The target, a bacterial plasmid stabilization system protein: MKYTVHIILDAEKDLFEIYDYIKKAGSPQNAKTIFSEIETACRNLSFNPEKGHYPPELQRIDVYDYREIHVKVYRILYEIIRSDVFIHCILDGRRNISEILQRRNLR

The starting design, a 90-residue minibinder: QSNLLKALEFIKKIIAMADALDGKESPMKAKVTENYLEFIDKEDGTVEVRVPRKELEGLSKDEARKRIAERVYEQNKDDHQKVLDKYNNR

Folding the sequences together gives this model.
Amino acid sequence: MKYTVHIILDAEKDLFEIYDYIKKAGSPQNAKTIFSEIETACRNLSFNPEKGHYPPELQRIDVYDYREIHVKVYRILYEIIRSDVFIHCILDGRRNISEILQRRNLR
Amino acid sequence: QSNLLKALEFIKKIIAMADALDGKESPMKAKVTENYLEFIDKEDGTVEVRVPRKELEGLSKDEARKRIAERVYEQNKDDHQKVLDKYNNR
């Protein structure tokens, strides 16, 4: 089964901000590499997105609506709804996903 | 129906504009006119983004880059709204 992958605007902005931050930190080559790796991971969610893990901070409160995959230190948070995948966040893995989702109203 | 490829294209466009502003190799060029800063596709001459220069007055380089990125997001808000509508009607 193949899924249709969507990226929510907040996650789109997250990806640019990651690129821009790394580039400004003096690592334009690393910025391009991370962008490409995240792009590939997002595209691959069209195939077998159920392999993603449940975020531990949500698991602890019995929330299983979201899954995540990792690219280096980055967490890509997404939701599977029928044959659609909605990417909600792309963020540094030390940040709390529940606070981010609350602030963004789960768009 | 997938917006992922479109969204990645928009992000790459923002990257190209940032590189053009920094004087780096880019598929776009930045052109200052009397009233606008314009970002122009080098292959076909299309003005992809036009920002009034007045909006950029007094901004730091980082602030200006963010304002320019916001203009790209605004130009594509209908596409983003379609994704949000699909999600909200799940």

The site combines a helical face with neighboring strands. Binder helix 1 lies along a hydrophobic stretch that includes target V5, I7, L15, F16, Y19 and F35, bordered by the charges of target E12, K23 and E39. Binder helix 2 runs from target D20 and K24, past target L9, to the strands carrying target H6, E79, F86 and H88.

All structures here are computed, and each effect on binding is a judgment from the modelled interface, not a measurement. Each mutant is compared with the template, the best design so far, and all substitutions are in the binder.

## Mutant 1: I11M

I11M is predicted to have a neutral influence on binding. In helix 1, binder I11 rests against target E12, L15, F16 and F35. Methionine keeps these neighbors except F16, so a flexible hydrophobic chain seems an adequate substitute for the branched one in this setting. The starting design remains the template.

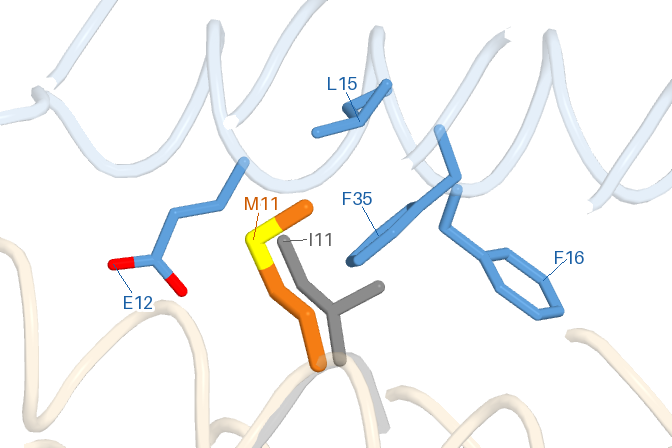
I11M with target E12, L15, F16 and F35, showing the old side chain in gray, the new one in orange and target residues in blue. Throughout, dashed lines are the polar contacts of just the one model drawn; the text counts only contacts that most of the models share.

## Mutant 2: D62K

The computed annotation for D62K is strongly affinity-reducing. Binder D62, in helix 2, forms a salt bridge with target K24, whereas the mutant cannot be placed reliably on the target. Reversing the charge probably turns attraction into repulsion near target K23 and K24.

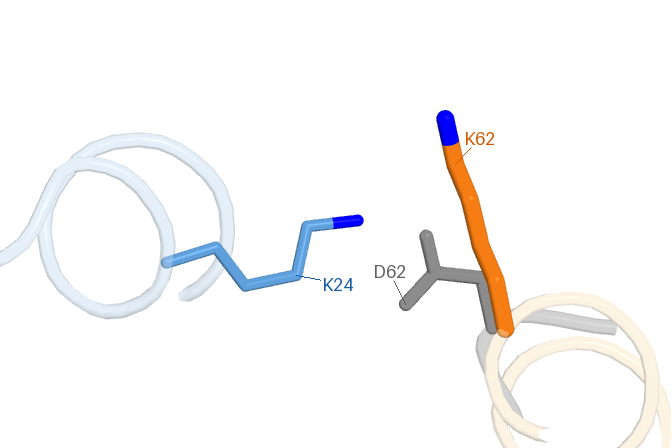
D62K laid onto the template's pose, beside target K24.

## Mutant 3: N3Y

With N3Y, the complex is expected to form about as readily as before. Binder N3, at the start of helix 1, touches target H6 and hydrogen-bonds to the backbone of target I7. Tyrosine keeps the H6 contact but loses the bond, while binder K12 and R90 come near the like charges of target R43 and R107, respectively. The hydrogen bond appears dispensable here, and the template is unchanged.

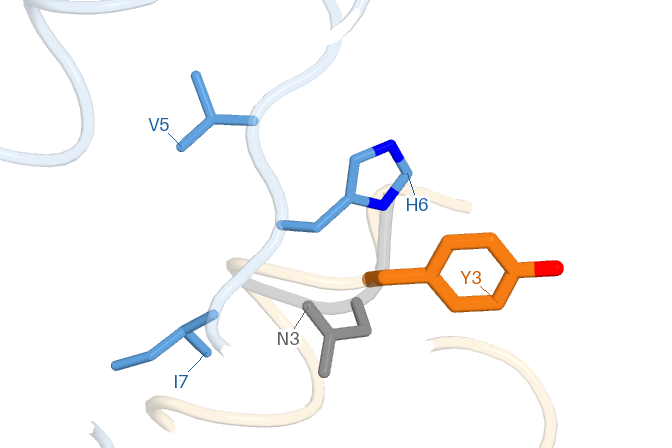
N3Y with target V5, H6 and I7.

## Mutant 4: L84F

Introducing L84F leaves predicted affinity about the same. Neither side chain at this helix 2 position makes a lasting contact with the target, which may be why the larger ring matters little. Elsewhere, binder N3 gains a hydrogen bond to target H6, binder D62 loses its bridge to target K24, and binder K86 leaves target F86. The template keeps L84.

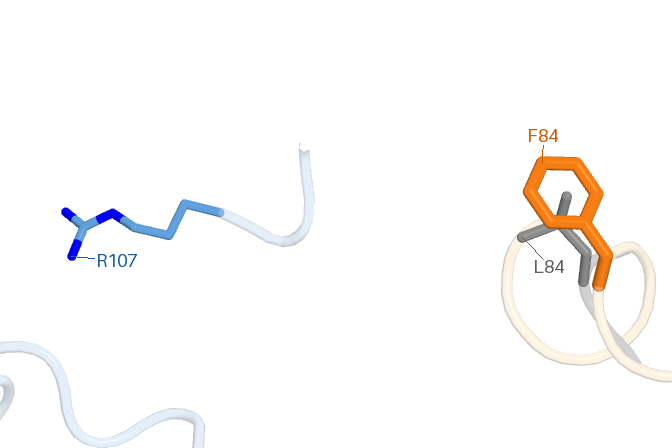
L84F with target R107.

## Mutant 5: L4Y

L4Y is predicted to disfavor binding strongly. Binder L4, in helix 1, nestles among target V5, I7, C42 and R43. The mutant has no dependable bound arrangement, so its contacts cannot be read. A plausible inference is that this niche suits a compact aliphatic group better than a large ring with a polar tip.

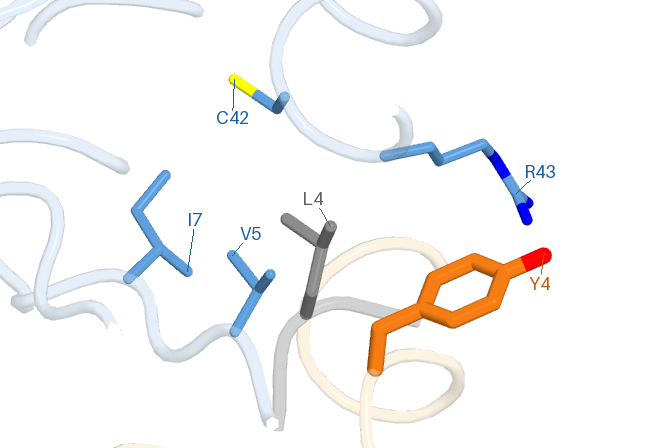
L4Y laid onto the template's pose, with target V5, I7, C42 and R43.

## Mutant 6: I15E and D22A

Together, I15E and D22A are computed to be strongly affinity-reducing. In the template's helix 1, I15 lies against target F16, Y19 and F35, and D22 pairs with target K23. No trustworthy placement emerges for the mutant. Burying a carboxylate among aromatic rings is generally costly, and alanine cannot form a salt bridge, so either substitution or both could be responsible.

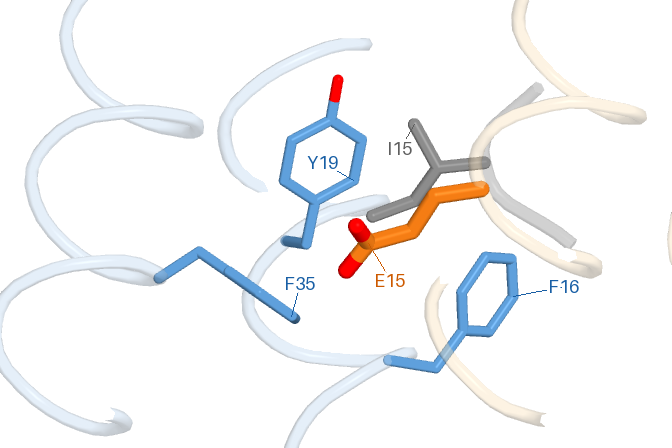
I15E laid onto the template's pose, with target F16, Y19 and F35.

## Mutant 7: L4I and A7G

With L4I and A7G, the modelled complex forms about as readily as the template's. Binder I4 touches target T4, V5 and H6, while binder L5 takes over much of the old L4 niche at target V5, I7 and C42. Binder A7 leans on target E12, but glycine only grazes it and target I7.

Farther away, binder I15 leaves target F16, and the bridges from binder D19 to target K23 and binder R65 to target D20 disappear. The neighboring leucine may offset these losses. Neither substitution is kept.

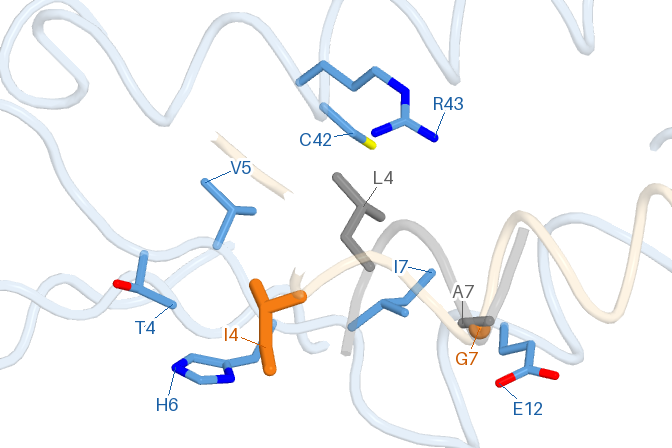
L4I and A7G with target T4, V5, H6, I7, E12, C42 and R43.

## Mutant 8: R65L and Y87M

Introducing R65L and Y87M into helix 2 greatly increases predicted affinity. Binder R65 bridges to target D20 but also sits near the positive target K23 and K24. Leucine trades both the attraction and the repulsion for a hydrophobic contact with target F16.

Binder Y87 hydrogen-bonds to target E79 and lies against it and target I81, F86 and H88. Methionine keeps F86 and H88 and reaches target I8. Nearby, binder V83 meets target H6, and binder K86 shifts its packing from target F86 to D84. Better nonpolar fit and less repulsion are plausible causes, though neither substitution can be credited alone. This mutant becomes the template.

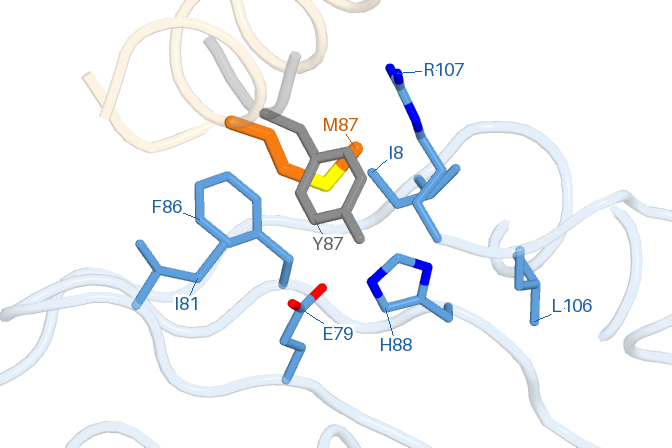
Y87M with target residues including I8, E79, I81, F86 and H88.

## Mutant 9: H80Y

H80Y is expected to disfavor binding by a wide margin. Binder H80, in helix 2, sits against target L9 and hydrogen-bonds to target E12. With tyrosine, the binder's position on the target becomes uncertain. The longer side chain probably cannot reproduce histidine's bonding geometry in the same space.

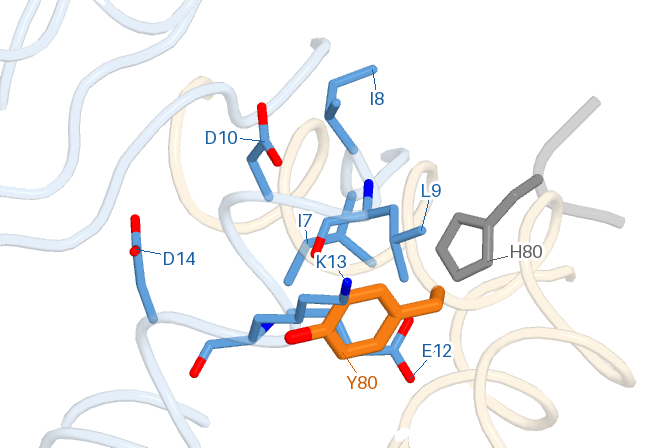
H80Y laid onto the template's pose, with target L9, E12 and their neighbors.

## Mutant 10: D19G

The computed annotation for D19G is affinity-reducing. Binder D19, in helix 1, forms a salt bridge with target K23, while glycine makes no persistent contact. Loss of the charge pair is a likely cause, and glycine's low helix propensity may add to it. The template keeps D19.

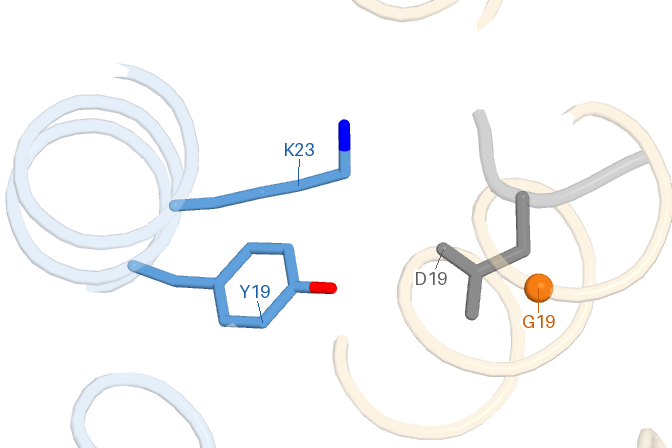
D19G with target Y19 and K23.

## Mutant 11: F10R

With F10R, the complex is predicted to form more readily. Binder F10, in helix 1, only brushes target E12, whereas arginine forms a salt bridge with it. Binder K86 also regains target F86, and binder S2 loses its hydrogen bond to the backbone of target V5. The gain plausibly comes from giving an acidic residue a complementary partner in place of a little-used ring. F10R joins the template.

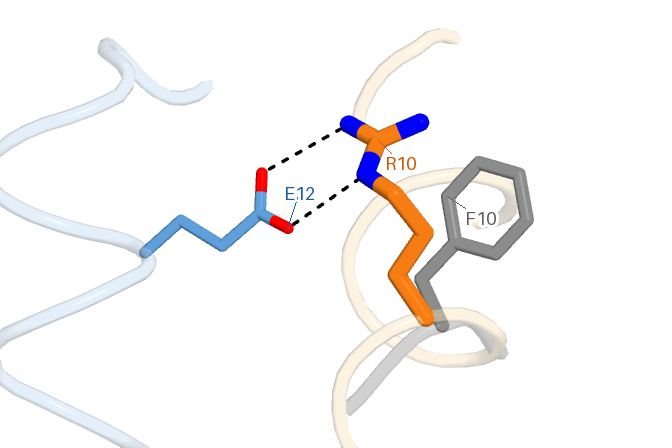
F10R with target E12.

## Mutant 12: I11M

Introducing I11M into the current template increases predicted affinity. Isoleucine contacts target E12, L15, F16 and F35. Methionine gives up E12 and adds target Y19, leaving it in more aromatic surroundings. Binder L8 gains target F35 and R43, and binder I15 exchanges target F16 for K32. Target K23 loses its bridge to binder D19, but also the nearby like charge of binder K24.

The same substitution is neutral in mutant 1, where methionine misses target F16 and Y19. Its value seems to depend on the background, which now includes F10R, R65L and Y87M. I11M is carried forward.

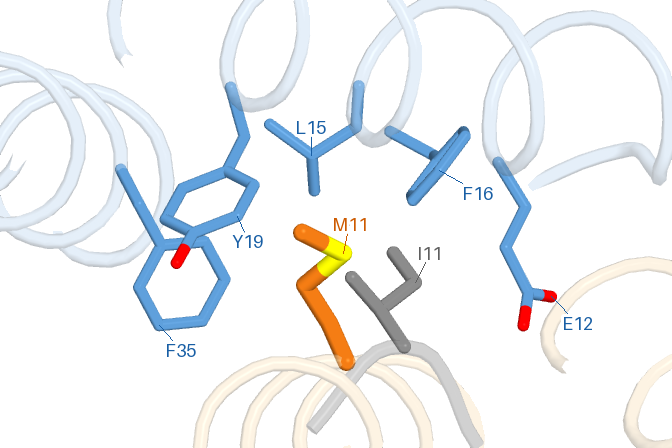
I11M with target E12, L15, F16, Y19 and F35.

## Mutant 13: L4V

L4V has a roughly neutral influence on modelled binding. Valine keeps target V5 and I7 but no longer reaches target C42 and R43. It adds a backbone-to-backbone hydrogen bond with target V5, and binder A7 gains target I7. These changes may balance out, and the template keeps L4.

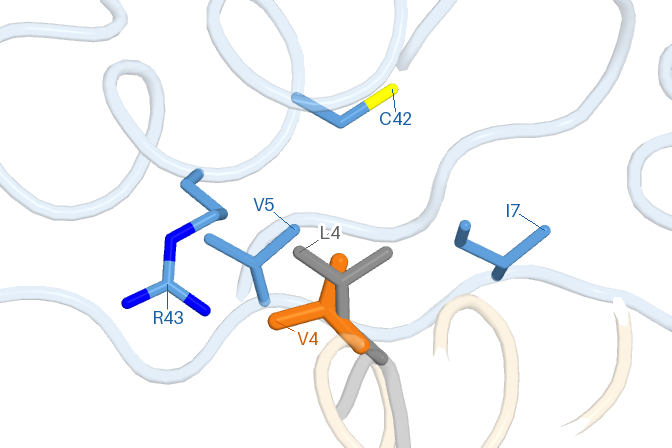
L4V with target V5, I7, C42 and R43.

## Mutant 14: L4V and I14K

The pair L4V and I14K is computed to be strongly affinity-reducing. Valine makes the same contacts as in mutant 13, where it is neutral, which points to I14K, at least in this combination. Binder I14, in helix 1, rests on target F16, and lysine keeps that contact while adding a bridge to target E12.

However, binder A7 loses target E12, binder I15 loses target K32, and binder D62 loses a bridge to target K23. The new charge pair apparently fails to repay these shifts, or the cost of drawing lysine out of water beside an aromatic ring.

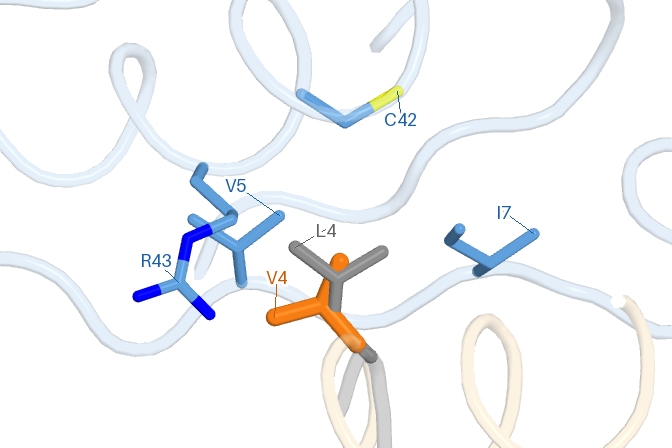
L4V with target V5, I7, C42 and R43.

## Mutant 15: L4Y and L5Y

With L4Y and L5Y, the complex is expected to form less readily. Binder Y4 keeps target V5, C42 and R43, loses target I7, and hydrogen-bonds to the side chain and backbone of target E39. Binder position 5 only skims target R43 before and after.

Packing is also lost between binder N3 and target H6, binder L8 and target R43, and binder M11 and target L15. Read with mutant 5, this suggests that Y4 disturbs the seating of helix 1 despite its hydrogen bonds, although L5Y may contribute.

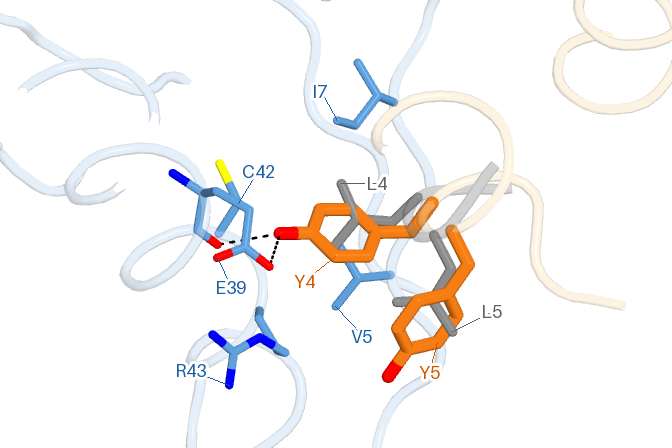
L4Y and L5Y with target V5, I7, E39, C42 and R43.

## Mutant 16: K86I

Introducing K86I leaves computed affinity essentially unchanged. Binder K86, late in helix 2, touches target H6 and bridges to target D84. Isoleucine gives up the bridge and lies against target H6 and F86, while binder N3 switches its hydrogen bond from the target I7 backbone to target H6. Nonpolar contact seems to stand in for the charge pair. The template keeps K86.

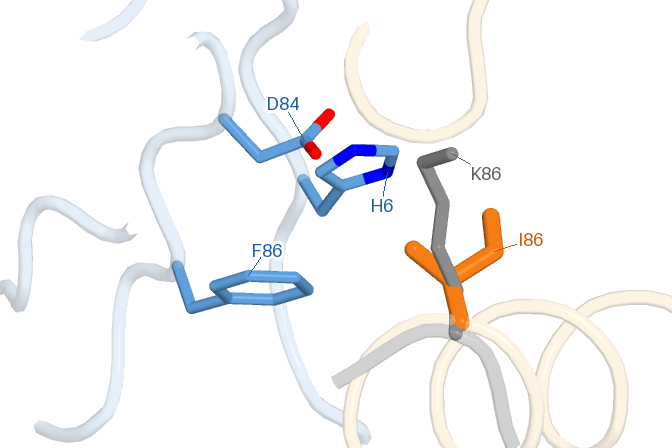
K86I with target H6, D84 and F86.

## Mutant 17: K86I and M87Y

K86I with M87Y is predicted to be about neutral for binding. Binder I86 touches target F86, without lysine's contacts to target H6 and D84. Binder Y87 keeps target F86 and H88, and trades target I8 for I81 and a hydrogen-bonded contact with E79. Binder V83 loses target F86.

Since K86I alone is also neutral, tyrosine and methionine look comparable at position 87 in this background. That hints that R65L matters more in mutant 8, though it is never tested alone. The template stands.

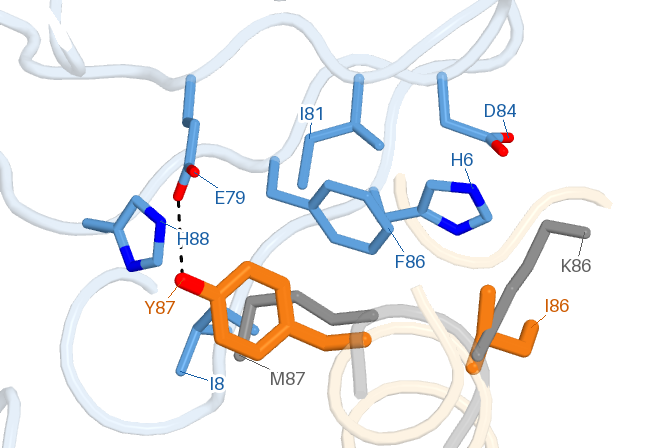
M87Y and K86I with target H6, I8, E79, I81, D84, F86 and H88.

## The final design

The best design is mutant 12, which carries F10R, I11M, R65L and Y87M. Its interface is modelled with confidence, and it is predicted to bind far better than the start.

Its sequence: QSNLLKALERMKKIIAMADALDGKESPMKAKVTENYLEFIDKEDGTVEVRVPRKELEGLSKDEALKRIAERVYEQNKDDHQKVLDKMNNR

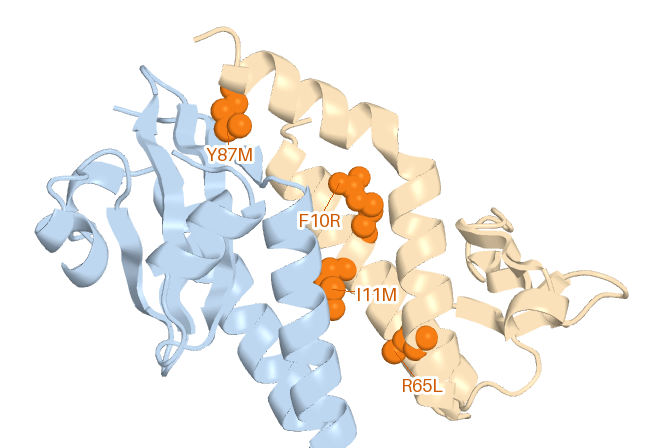
The whole final complex, with the target in pale blue, the binder in pale orange and the side chains that differ from the start as orange spheres.

## What this target wants

The predictions favor a nonpolar core over target L15, F16, Y19 and F35, supplied by binder L8, M11, I14, I15 and L65. Methionine's advantage at position 11 depends on its surroundings. Binder position 4 suits an aliphatic residue against the target V5 strand, with leucine and valine comparable. Histidine is favored over tyrosine at binder position 80, beside target L9 and E12. The end of helix 2 is more permissive, accepting lysine or isoleucine at 86 and methionine or tyrosine at 87.

Around the core, the predictions favor complementary charges: binder R10 facing target E12, and binder D19, D22 and D62 facing the lysine-rich edge at target K23, K24 and K32. They argue against tyrosine at binder positions 4 and 80, glycine at 19, lysine at 62 and, on the evidence of paired substitutions, charges at 14 and 15. They also give little reward for an added salt bridge or hydrogen bond that comes at the expense of the surrounding packing.